# Antibody variants against a DUF3509 domain-containing protein

The target is a DUF3509 domain-containing protein from Pseudomonadaceae: MDGLHERLARLDPPVHHQLERRSDGLLIILIEPDHNARVSRLLKADDMREVEQVNLILLHAINELRRKGAQVPLDADTVLLTALPSGEVGAPG

The starting antibody Fv, with its heavy chain (HC) and light chain (LC) each numbered sequentially: VH: QVQLVQSGAEVKKPGASVKVSCKAFGYTFTTYNIHWVRQAPGQGLEWVGWISPKKGGTWYAQKFQGRVTMTRDTSISTAYMELSRLRSDDTAVYYCARNDIEVGKLAFDYWGQGTMVTVSS VL: DIQMTQSPSSVSASVGDRVTIACQASQSISDDLNWYQQRPGKAPQLLIYKASTLQSGVPSRFSGSGSGTDFTLTINSLQPEDFATYYCQQDDKSPWTFGGGTKLEIK

A model of the two together, with the target as the first chain:
Amino acid sequence: MDGLHERLARLDPPVHHQLERRSDGLLIILIEPDHNARVSRLLKADDMREVEQVNLILLHAINELRRKGAQVPLDADTVLLTALPSGEVGAPG
Amino acid sequence: QVQLVQSGAEVKKPGASVKVSCKAFGYTFTTYNIHWVRQAPGQGLEWVGWISPKKGGTWYAQKFQGRVTMTRDTSISTAYMELSRLRSDDTAVYYCARNDIEVGKLAFDYWGQGTMVTVSS
Amino acid sequence: DIQMTQSPSSVSASVGDRVTIACQASQSISDDLNWYQQRPGKAPQLLIYKASTLQSGVPSRFSGSGSGTDFTLTINSLQPEDFATYYCQQDDKSPWTFGGGTKLEIK
């Protein structure tokens, strides 16, 4: 998930992020300091096998951050869900 | 060595204003938000609001909207809370406390010693 | 606003006892729950944040648990210095709100 850090970094300003490796997965923490808003999500091994599942979890985290009053970049969903227009070419294997 | 040192006790009459200061030591003042929490005698804790020292943004509890103003002076690492149109039920100890903006630790890990504000006619 | 309800409002216990204090939020706050200790005449001090993480320097006889709406502070083997009032506080969503407090009295 090395690209995850780079994608999340595009939310700053104003959303900061932290990634913490744990025995049960990867913990994502999003922080919007101007409104003292914080959310976290644990990505389990099963989640990390599918880009679409990771993107869904990130989208839900961003929406929760907004509900807590955070200021989030206007294009945040696009930054997190940015994939090639087709998403996938060829058959899943 | 992290320390928040507040100004001394105040006695005020109803209708007056009070301004309490909170000077920060031992850390970079702009990396923590400053919250104000009050406690009436024998009562629990009540959150008043917070100020971002970096940008000066504020958020006040609805109960205090229109009566409270929080400011700061980053050159002397000091936050202020001014409460106007005081009434007897504003009698309380007023605390400042901090949370870490940069890592999102929203708990108040350090508190000032408190400032007693007494409002009596 | 998220209402925080603590119970009991006071409890008496002996040195060495196990004491449990409950805190309930009016809506889910995930694990965004902090516990503070306030000794008479002193400022509050942080004990536990994020429901279960012990603040640095806090004795291991303190522990926190829970998520969602129901949270518990446990003090194992109560000591004389634990005589104080305990507050829970949510930091999930502004405005930050505190429970009403639980006064722990040593028999």
């Amino acid at each position: 998930m090395d690209g995850l850090h780079e994608r999340l970094a595009r939310l700053d300003p104003p959303v900061h992020h932290q990634l913490e490796r744990r025995s049960d997965g990867l913990l994502i923490i999003l922080i919007e300091p101007d409104h003292n808003a914080r959310v976290s999500r644990l990505l389990k091994a099963d989640d990390m096998r599918e880009v679409e599942q990771v993107n869904l979890i990130l989208l839900h985290a961003i929406n929760e951050l907004r509900r807590k009053g955070a200021q989030v970049p206007l294009d945040a969903d696009t930054v997190l869900l940015t994939a090639l227009p087709s998403g996938e070419v060829g058959a899943p294997g | 060595q992290v320390q928040l040192v507040q100004s001394g006790a105040e006695v005020k009459k109803p209708g007056a204003s009070v301004k309490v200061s909170c000077k920060a030591f031992g850390y970079t003042f702009t990396t923590y938000n400053i919250h104000w929490v009050r406690q009436a005698p024998g009562q629990g804790l009540e959150w008043v609001g917070w100020i971002s020292p970096k940008k000066g943004g504020t958020w006040y509890a609805q109960k205090f909207q229109g009566r409270v103003t929080m400011t700061r002076d980053t050159s002397i690492s000091t936050a202020y809370m001014e409460l106007s149109r005081l009434r007897s039920d504003d009698t309380a100890v007023y605390y400042c406390a901090r949370n870490d903006i940069e890592v999102g630790k929203l708990a108040f890990d350090y508190w000032g010693q408190g400032t007693m504000v007494t409002v009596s006619s | 606003d998220i209402q925080m309800t603590q119970s009991p409002s006071s409890v008496s216990a002996s040195v060495g006892d196990r004491v449990t204090i409950a805190c309930q939020a009016s809506q889910s706050i995930s694990d965004d729950l902090n516990w503070y200790q306030q000794r008479p005449g002193k400022a509050p001090q942080l004990l536990i944040y994020k429901a279960s993480t012990l603040q640095s320097g806090v004795p291991s006889r303190f522990s926190g648990s829970g998520s969602g709406t129901d949270f518990t502070l446990t003090i194992n083997s109560l000591q004389p210095e634990d005589f104080a009032t305990y507050y829970c506080q949510q930091d999930d969503k502004s405005p930050w709100t505190f429970g009403g407090g639980t006064k722990l009295e040593i028999k």

Every structure and outcome here comes from computer prediction, with nothing measured in a lab.

1. Glutamate in place of LC Asp92 weakens predicted binding to the target. The aspartate, in CDR-L3, forms a salt bridge with target Lys68 while sitting near the negatively charged target Glu64. A longer acid might bring the like charges closer, but the mutant cannot be placed reliably on the target, so that is a guess. Aspartate stays.

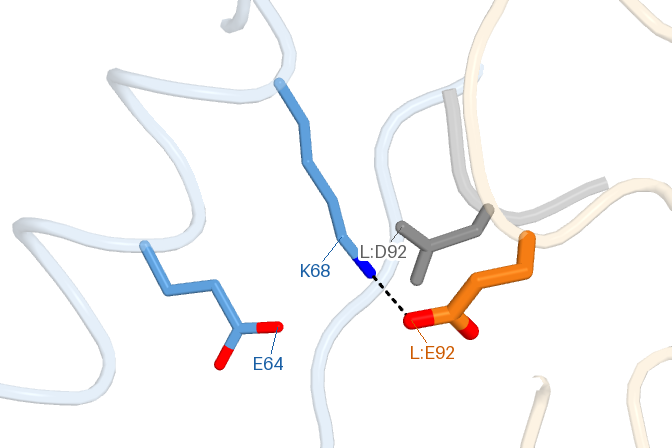
Glutamate (orange) in place of LC Asp92 (gray), with target Glu64 and Lys68 in blue. Each close-up shows one of several predicted models, with close polar atoms joined by dashes; a bond that most other predictions lack is treated as absent in the text.

2. With lysine in place of HC Ser52, the predicted affinity is lower. This CDR-H2 serine has no consistent contact to lose, which suggests that the trouble lies in lysine's added length or charge. The mutant's binding arrangement is too uncertain to say more, and serine is kept.

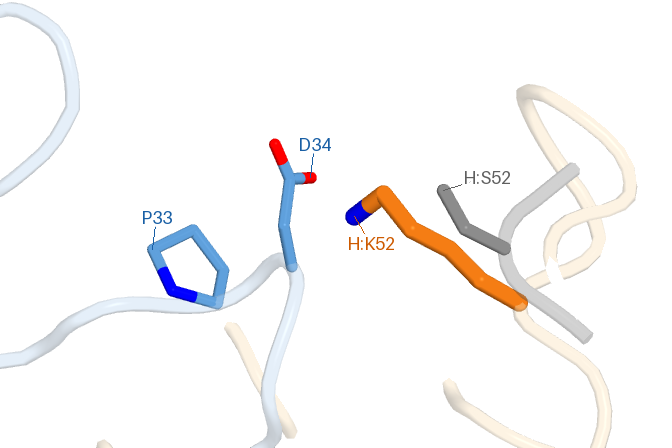
Lysine in place of HC Ser52, with target Pro33 and Asp34.

3. The prediction for tyrosine in place of HC Lys105 is impaired binding. The lysine, in CDR-H3, only grazes target Arg38, and the mutant yields no dependable structure of the complex. The contacts do not explain the loss. The starting design remains the running best.

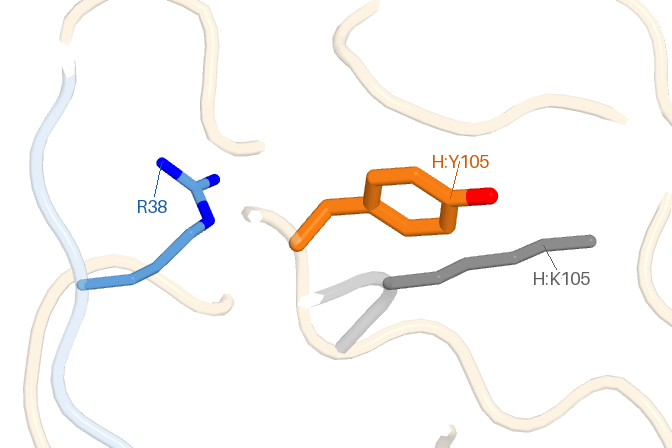
Tyrosine in place of HC Lys105, with target Arg38 and the old binder laid onto the new pose.

4. Next is serine in place of LC Asp92, and relative to the running best, modelled binding is about the same. The salt bridge to target Lys68 gives way to a backbone hydrogen bond with that residue, and the like-charge pairing with target Glu64 disappears. These effects may cancel. Read alongside the glutamate mutant, this suggests that a short side chain matters more here than a charge. The mutation is not kept.

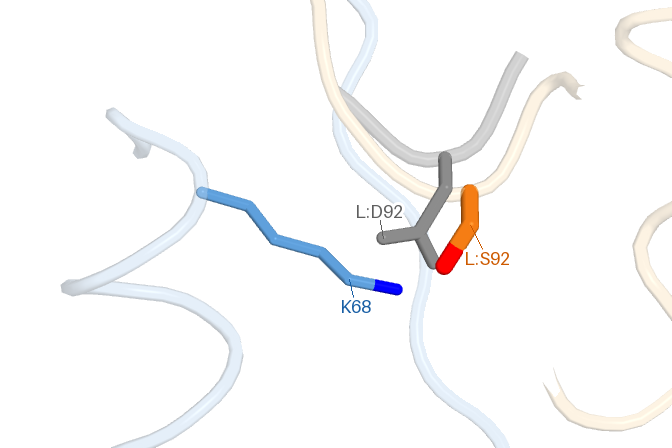
Serine in place of LC Asp92, with target Lys68.

5. Arginine in place of HC Lys54, together with asparagine in place of HC Val103, strengthens predicted binding. In CDR-H2, the lysine has no regular partner, whereas the arginine forms a salt bridge with target Asp34. In CDR-H3, the asparagine brushes target Gln18 and Ile31, much as valine does. Elsewhere, HC Asn33 gains a hydrogen bond to the backbone of target Pro33 and packing against target Asn36, while HC Ile101 meets target Ile31. The salt bridge is a plausible contributor, but neither mutation is tested alone. Both enter the running best.

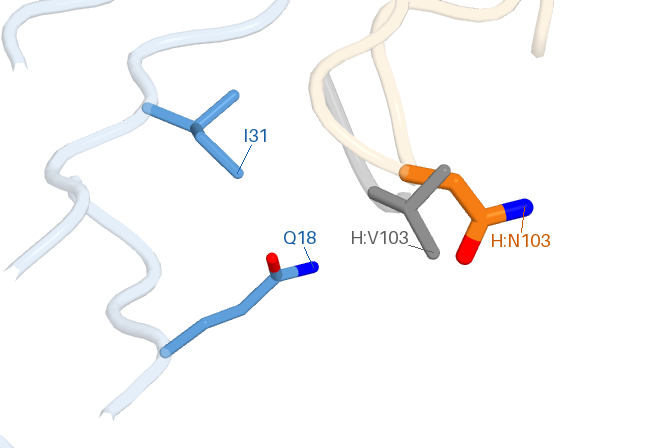
Asparagine in place of HC Val103, with target Gln18 and Ile31.

6. With tyrosine in place of HC Ser52, the computed affinity is lower. Serine now lightly touches target Asp34, while the tyrosine ring lies against both target Pro33 and Asp34. Its neighbours pay for this: HC Arg54 loses its salt bridge to that aspartate, and HC Lys55 loses its packing there. Since lysine also does worse, the position seems to lack room for a large side chain. Serine stays.

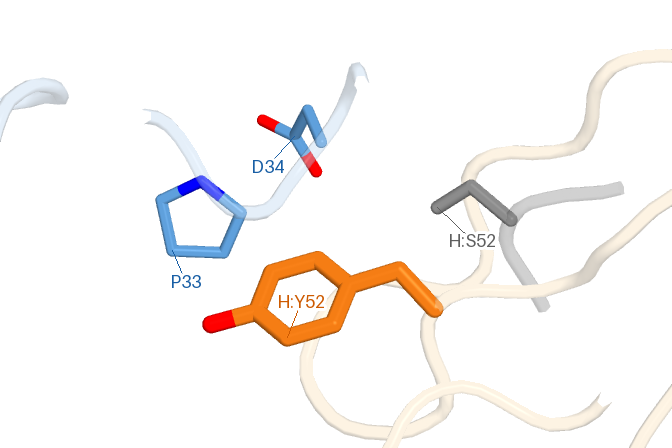
Tyrosine in place of HC Ser52, with target Pro33 and Asp34.

7. For arginine in place of HC Lys55 and leucine in place of HC Ile101, the model predicts impaired binding. The arginine preserves lysine's packing and salt bridge with target Asp34. In CDR-H3, however, isoleucine rests against target Ile31, Pro33 and Asn36, and leucine keeps only the proline. HC Asn33 also loses its packing with target Asn36, and HC Glu102 its hydrogen bond to target His16. Leucine's different branching may fit less well, though the pair cannot be separated. Neither is kept.

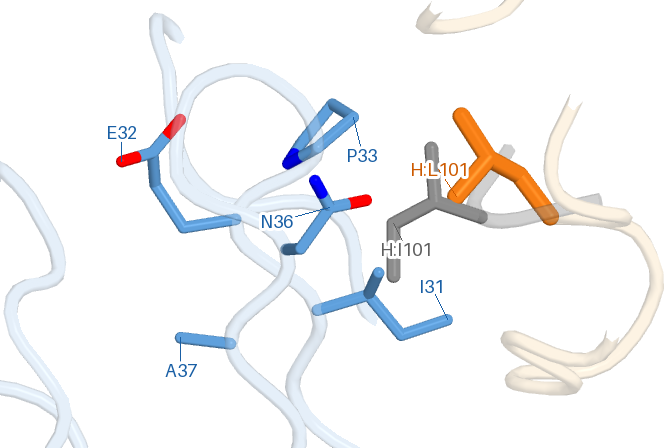
Leucine in place of HC Ile101, with target Ile31, Pro33 and Asn36 among the residues drawn.

8. Next is histidine in place of HC Gly104, and predicted binding deteriorates sharply. This CDR-H3 glycine makes a backbone hydrogen bond with target Arg38, which lies on a strand. Having no side chain, glycine can approach closely and adopt backbone angles that are difficult for other residues. Either property could matter, but the mutant has no trustworthy placement to check. Glycine is retained.

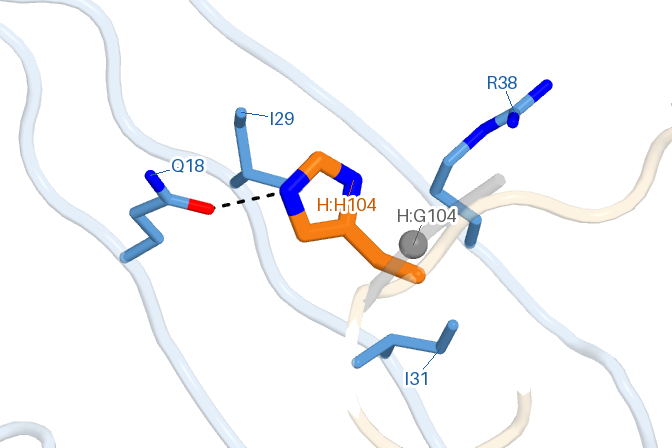
Histidine in place of HC Gly104, with target Gln18, Ile29, Ile31 and Arg38.

9. Arginine in place of LC Lys93 leaves predicted binding essentially unchanged. Neither side chain makes a lasting target contact from this CDR-L3 position, and both are positively charged, so the target probably sees little difference. The running best keeps its lysine.

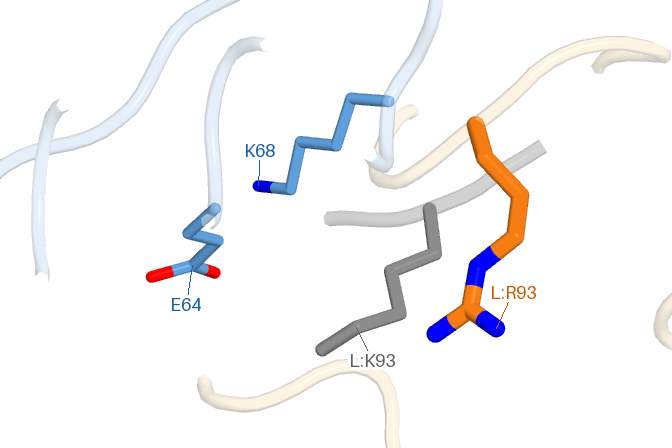
Arginine in place of LC Lys93, with target Glu64 and Lys68.

10. With arginine in place of HC Ile101, the predicted affinity is higher. Arginine gives up isoleucine's packing with target Ile31 and Asn36, but still lies against target Pro33 and adds both packing and a salt bridge at target Asp34. Its hydrocarbon stem and charged tip seem well matched to a proline followed by an acid. Leucine, in the earlier double mutant, sheds the same contacts with nothing in return. The arginine is carried forward.

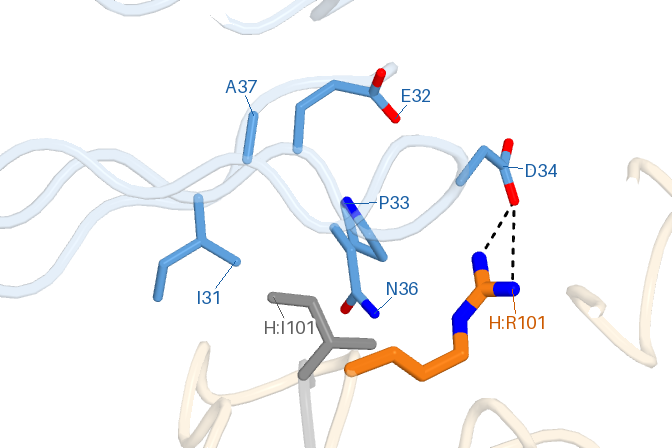
Arginine in place of HC Ile101, with target residues including Ile31, Pro33, Asp34 and Asn36.

11. The prediction for serine in place of HC Glu102 is severely impaired binding. From CDR-H3, glutamate hydrogen-bonds to target His16 and leans on target Pro33. Serine merely skims target His16, Gln18 and Ile31. The losses spread to HC Asn33's packing with target Asn36, and to both HC Arg54's salt bridge and HC Arg101's packing with target Asp34. Glutamate's reach may help seat the whole site, and it stays.

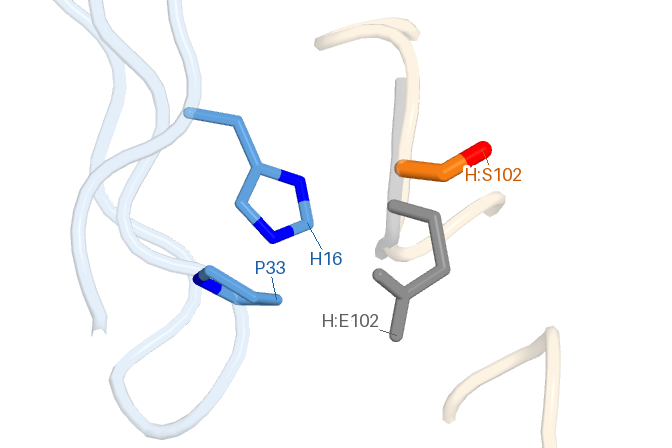
Serine in place of HC Glu102, with target His16 and Pro33.

12. Next come arginine in place of HC Asn103 and glutamate in place of LC Asp91, and modelled binding deteriorates. In the running best, the asparagine now hydrogen-bonds to target Gln18, whereas arginine makes only glancing contact with target Ile31 and Arg38. In CDR-L3, glutamate fails to keep aspartate's salt bridge to target Arg38, despite having the same charge. HC Leu106 loses its packing there too, and HC Arg54 its bridge to target Asp34. Either mutation could be responsible, and both are dropped.

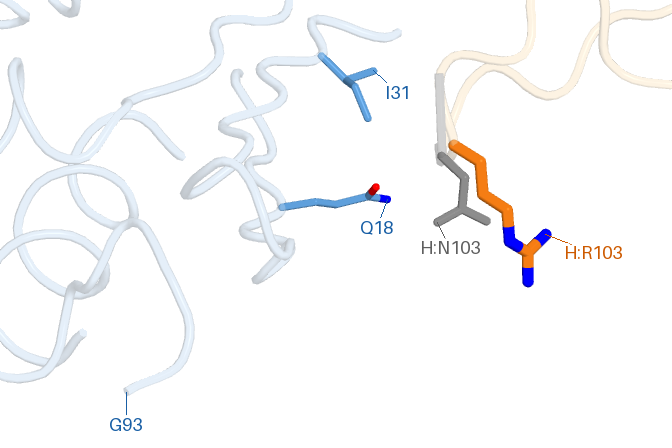
Arginine in place of HC Asn103, with target Gln18, Ile31 and Gly93.

13. Glycine in place of HC Asn99 greatly weakens predicted binding. This CDR-H3 asparagine joins HC Asn33 and HC His35 in hydrogen-bonding to target Asn36. Glycine removes the amide and may also loosen the loop, although the mutant complex is too poorly defined to show which matters. Asparagine is kept.

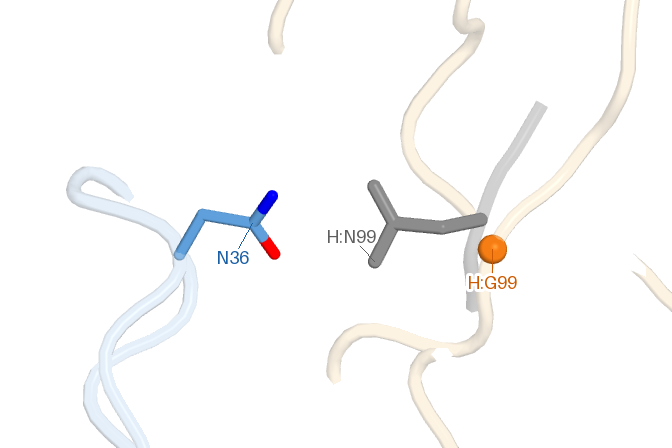
Glycine in place of HC Asn99, with target Asn36.

14. With isoleucine in place of HC Gly57, the computed affinity is higher. This CDR-H2 glycine has no stable contact, while isoleucine settles against target Asp34 and His35, apparently filling unused space beside the target loop. HC Ser52 gains packing with target Asp34 and a hydrogen bond to its backbone. These gains seem to outweigh the loss of HC Arg54's salt bridge to that aspartate and of LC Trp96's packing with target Asn36. This mutant becomes the running best.

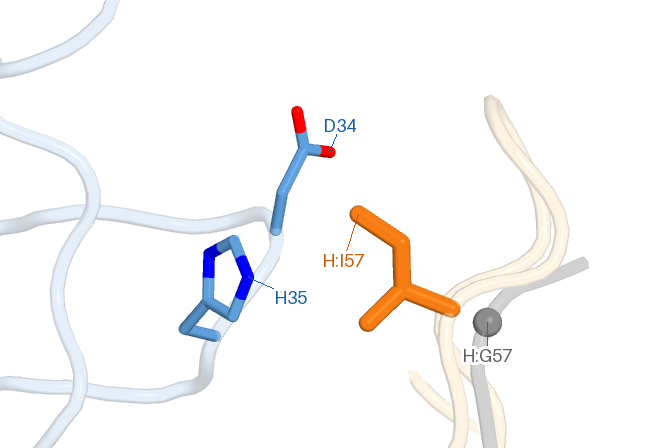
Isoleucine in place of HC Gly57, with target Asp34 and His35.

15. For methionine in place of HC Ile57 and glutamine in place of LC Asp32, the model predicts impaired binding. Methionine keeps the packing with target His35 but not with target Asp34, whose backbone also loses its hydrogen bond from HC Ser52. In CDR-L1, glutamine turns a salt bridge with target Arg38 into a hydrogen bond, and LC Asp91's bridge to that arginine goes as well. HC Arg101 gains a hydrogen bond to the backbone of target Pro33 and LC Trp96 returns to target Asn36, apparently without compensating. Either mutation may contribute, and neither is kept.

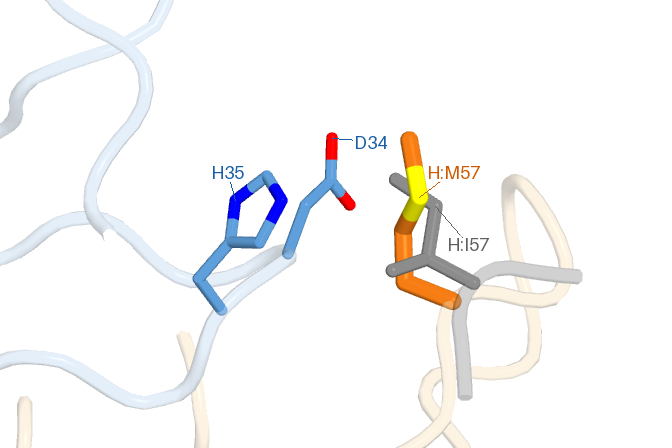
Methionine in place of HC Ile57, with target Asp34 and His35.

16. Next is aspartate in place of HC Asn103, and relative to the running best, predicted binding deteriorates. At this stage asparagine only brushes target Gln18 and Ile31. Aspartate makes a backbone hydrogen bond with target Gln18, and LC Trp96 regains target Asn36, but HC Arg101 loses its packing with target Asp34. The added charge may unsettle CDR-H3, though these mixed contact changes give no clear explanation. Asparagine stays.

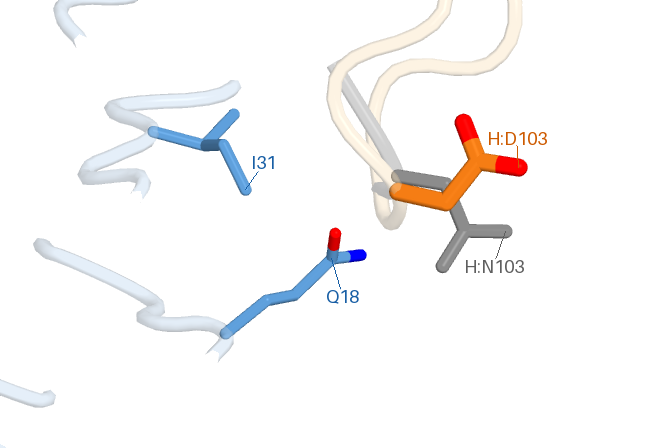
Aspartate in place of HC Asn103, with target Gln18 and Ile31.

The best design overall is mutant 14: VH: QVQLVQSGAEVKKPGASVKVSCKAFGYTFTTYNIHWVRQAPGQGLEWVGWISPRKGITWYAQKFQGRVTMTRDTSISTAYMELSRLRSDDTAVYYCARNDRENGKLAFDYWGQGTMVTVSS VL: DIQMTQSPSSVSASVGDRVTIACQASQSISDDLNWYQQRPGKAPQLLIYKASTLQSGVPSRFSGSGSGTDFTLTINSLQPEDFATYYCQQDDKSPWTFGGGTKLEIK

It carries arginine in place of HC Lys54, isoleucine in place of HC Gly57, arginine in place of HC Ile101 and asparagine in place of HC Val103, with the LC unchanged. Its predicted binding is far better than the starting design's, though confidence in the modelled interface is only moderate.

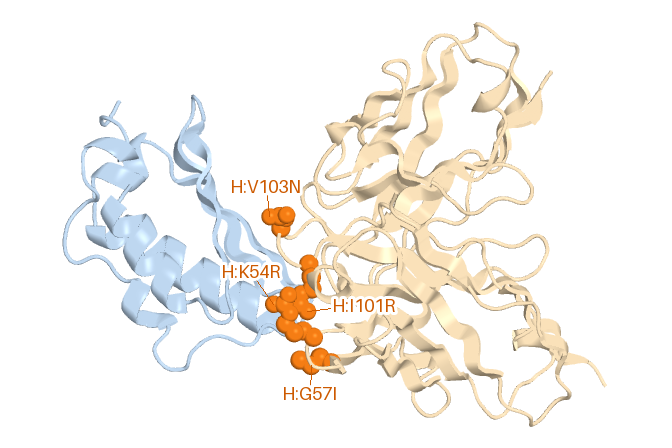
The whole final complex, with the target in pale blue, the binder in pale orange and the side chains that differ from the start as orange spheres.

The predictions favor a binder that surrounds the target loop from Pro33 to His35 and holds the adjoining strand residues, target Asn36 and Arg38. Target Asp34 is best met by positive side chains at HC 55 and 101, with isoleucine at HC 57 for packing and a small serine at HC 52. Target Asn36 takes hydrogen bonds from HC Asn33, HC His35 and HC Asn99, with HC Trp50 lying alongside. Target His16 pairs with the long acid HC Glu102. Target Arg38 suits two short acids, LC Asp32 and LC Asp91, along with the backbone of HC Gly104 and packing from HC Leu106.

The largest predicted losses come from shortening HC Asn99 or HC Glu102 and from putting histidine at HC 104. The predictions also disfavor bulk at HC 52, aspartate at HC 103, tyrosine at HC 105 and glutamate at LC 92. A new contact is not enough to improve modelled binding: what it costs the neighbouring residues seems to matter too.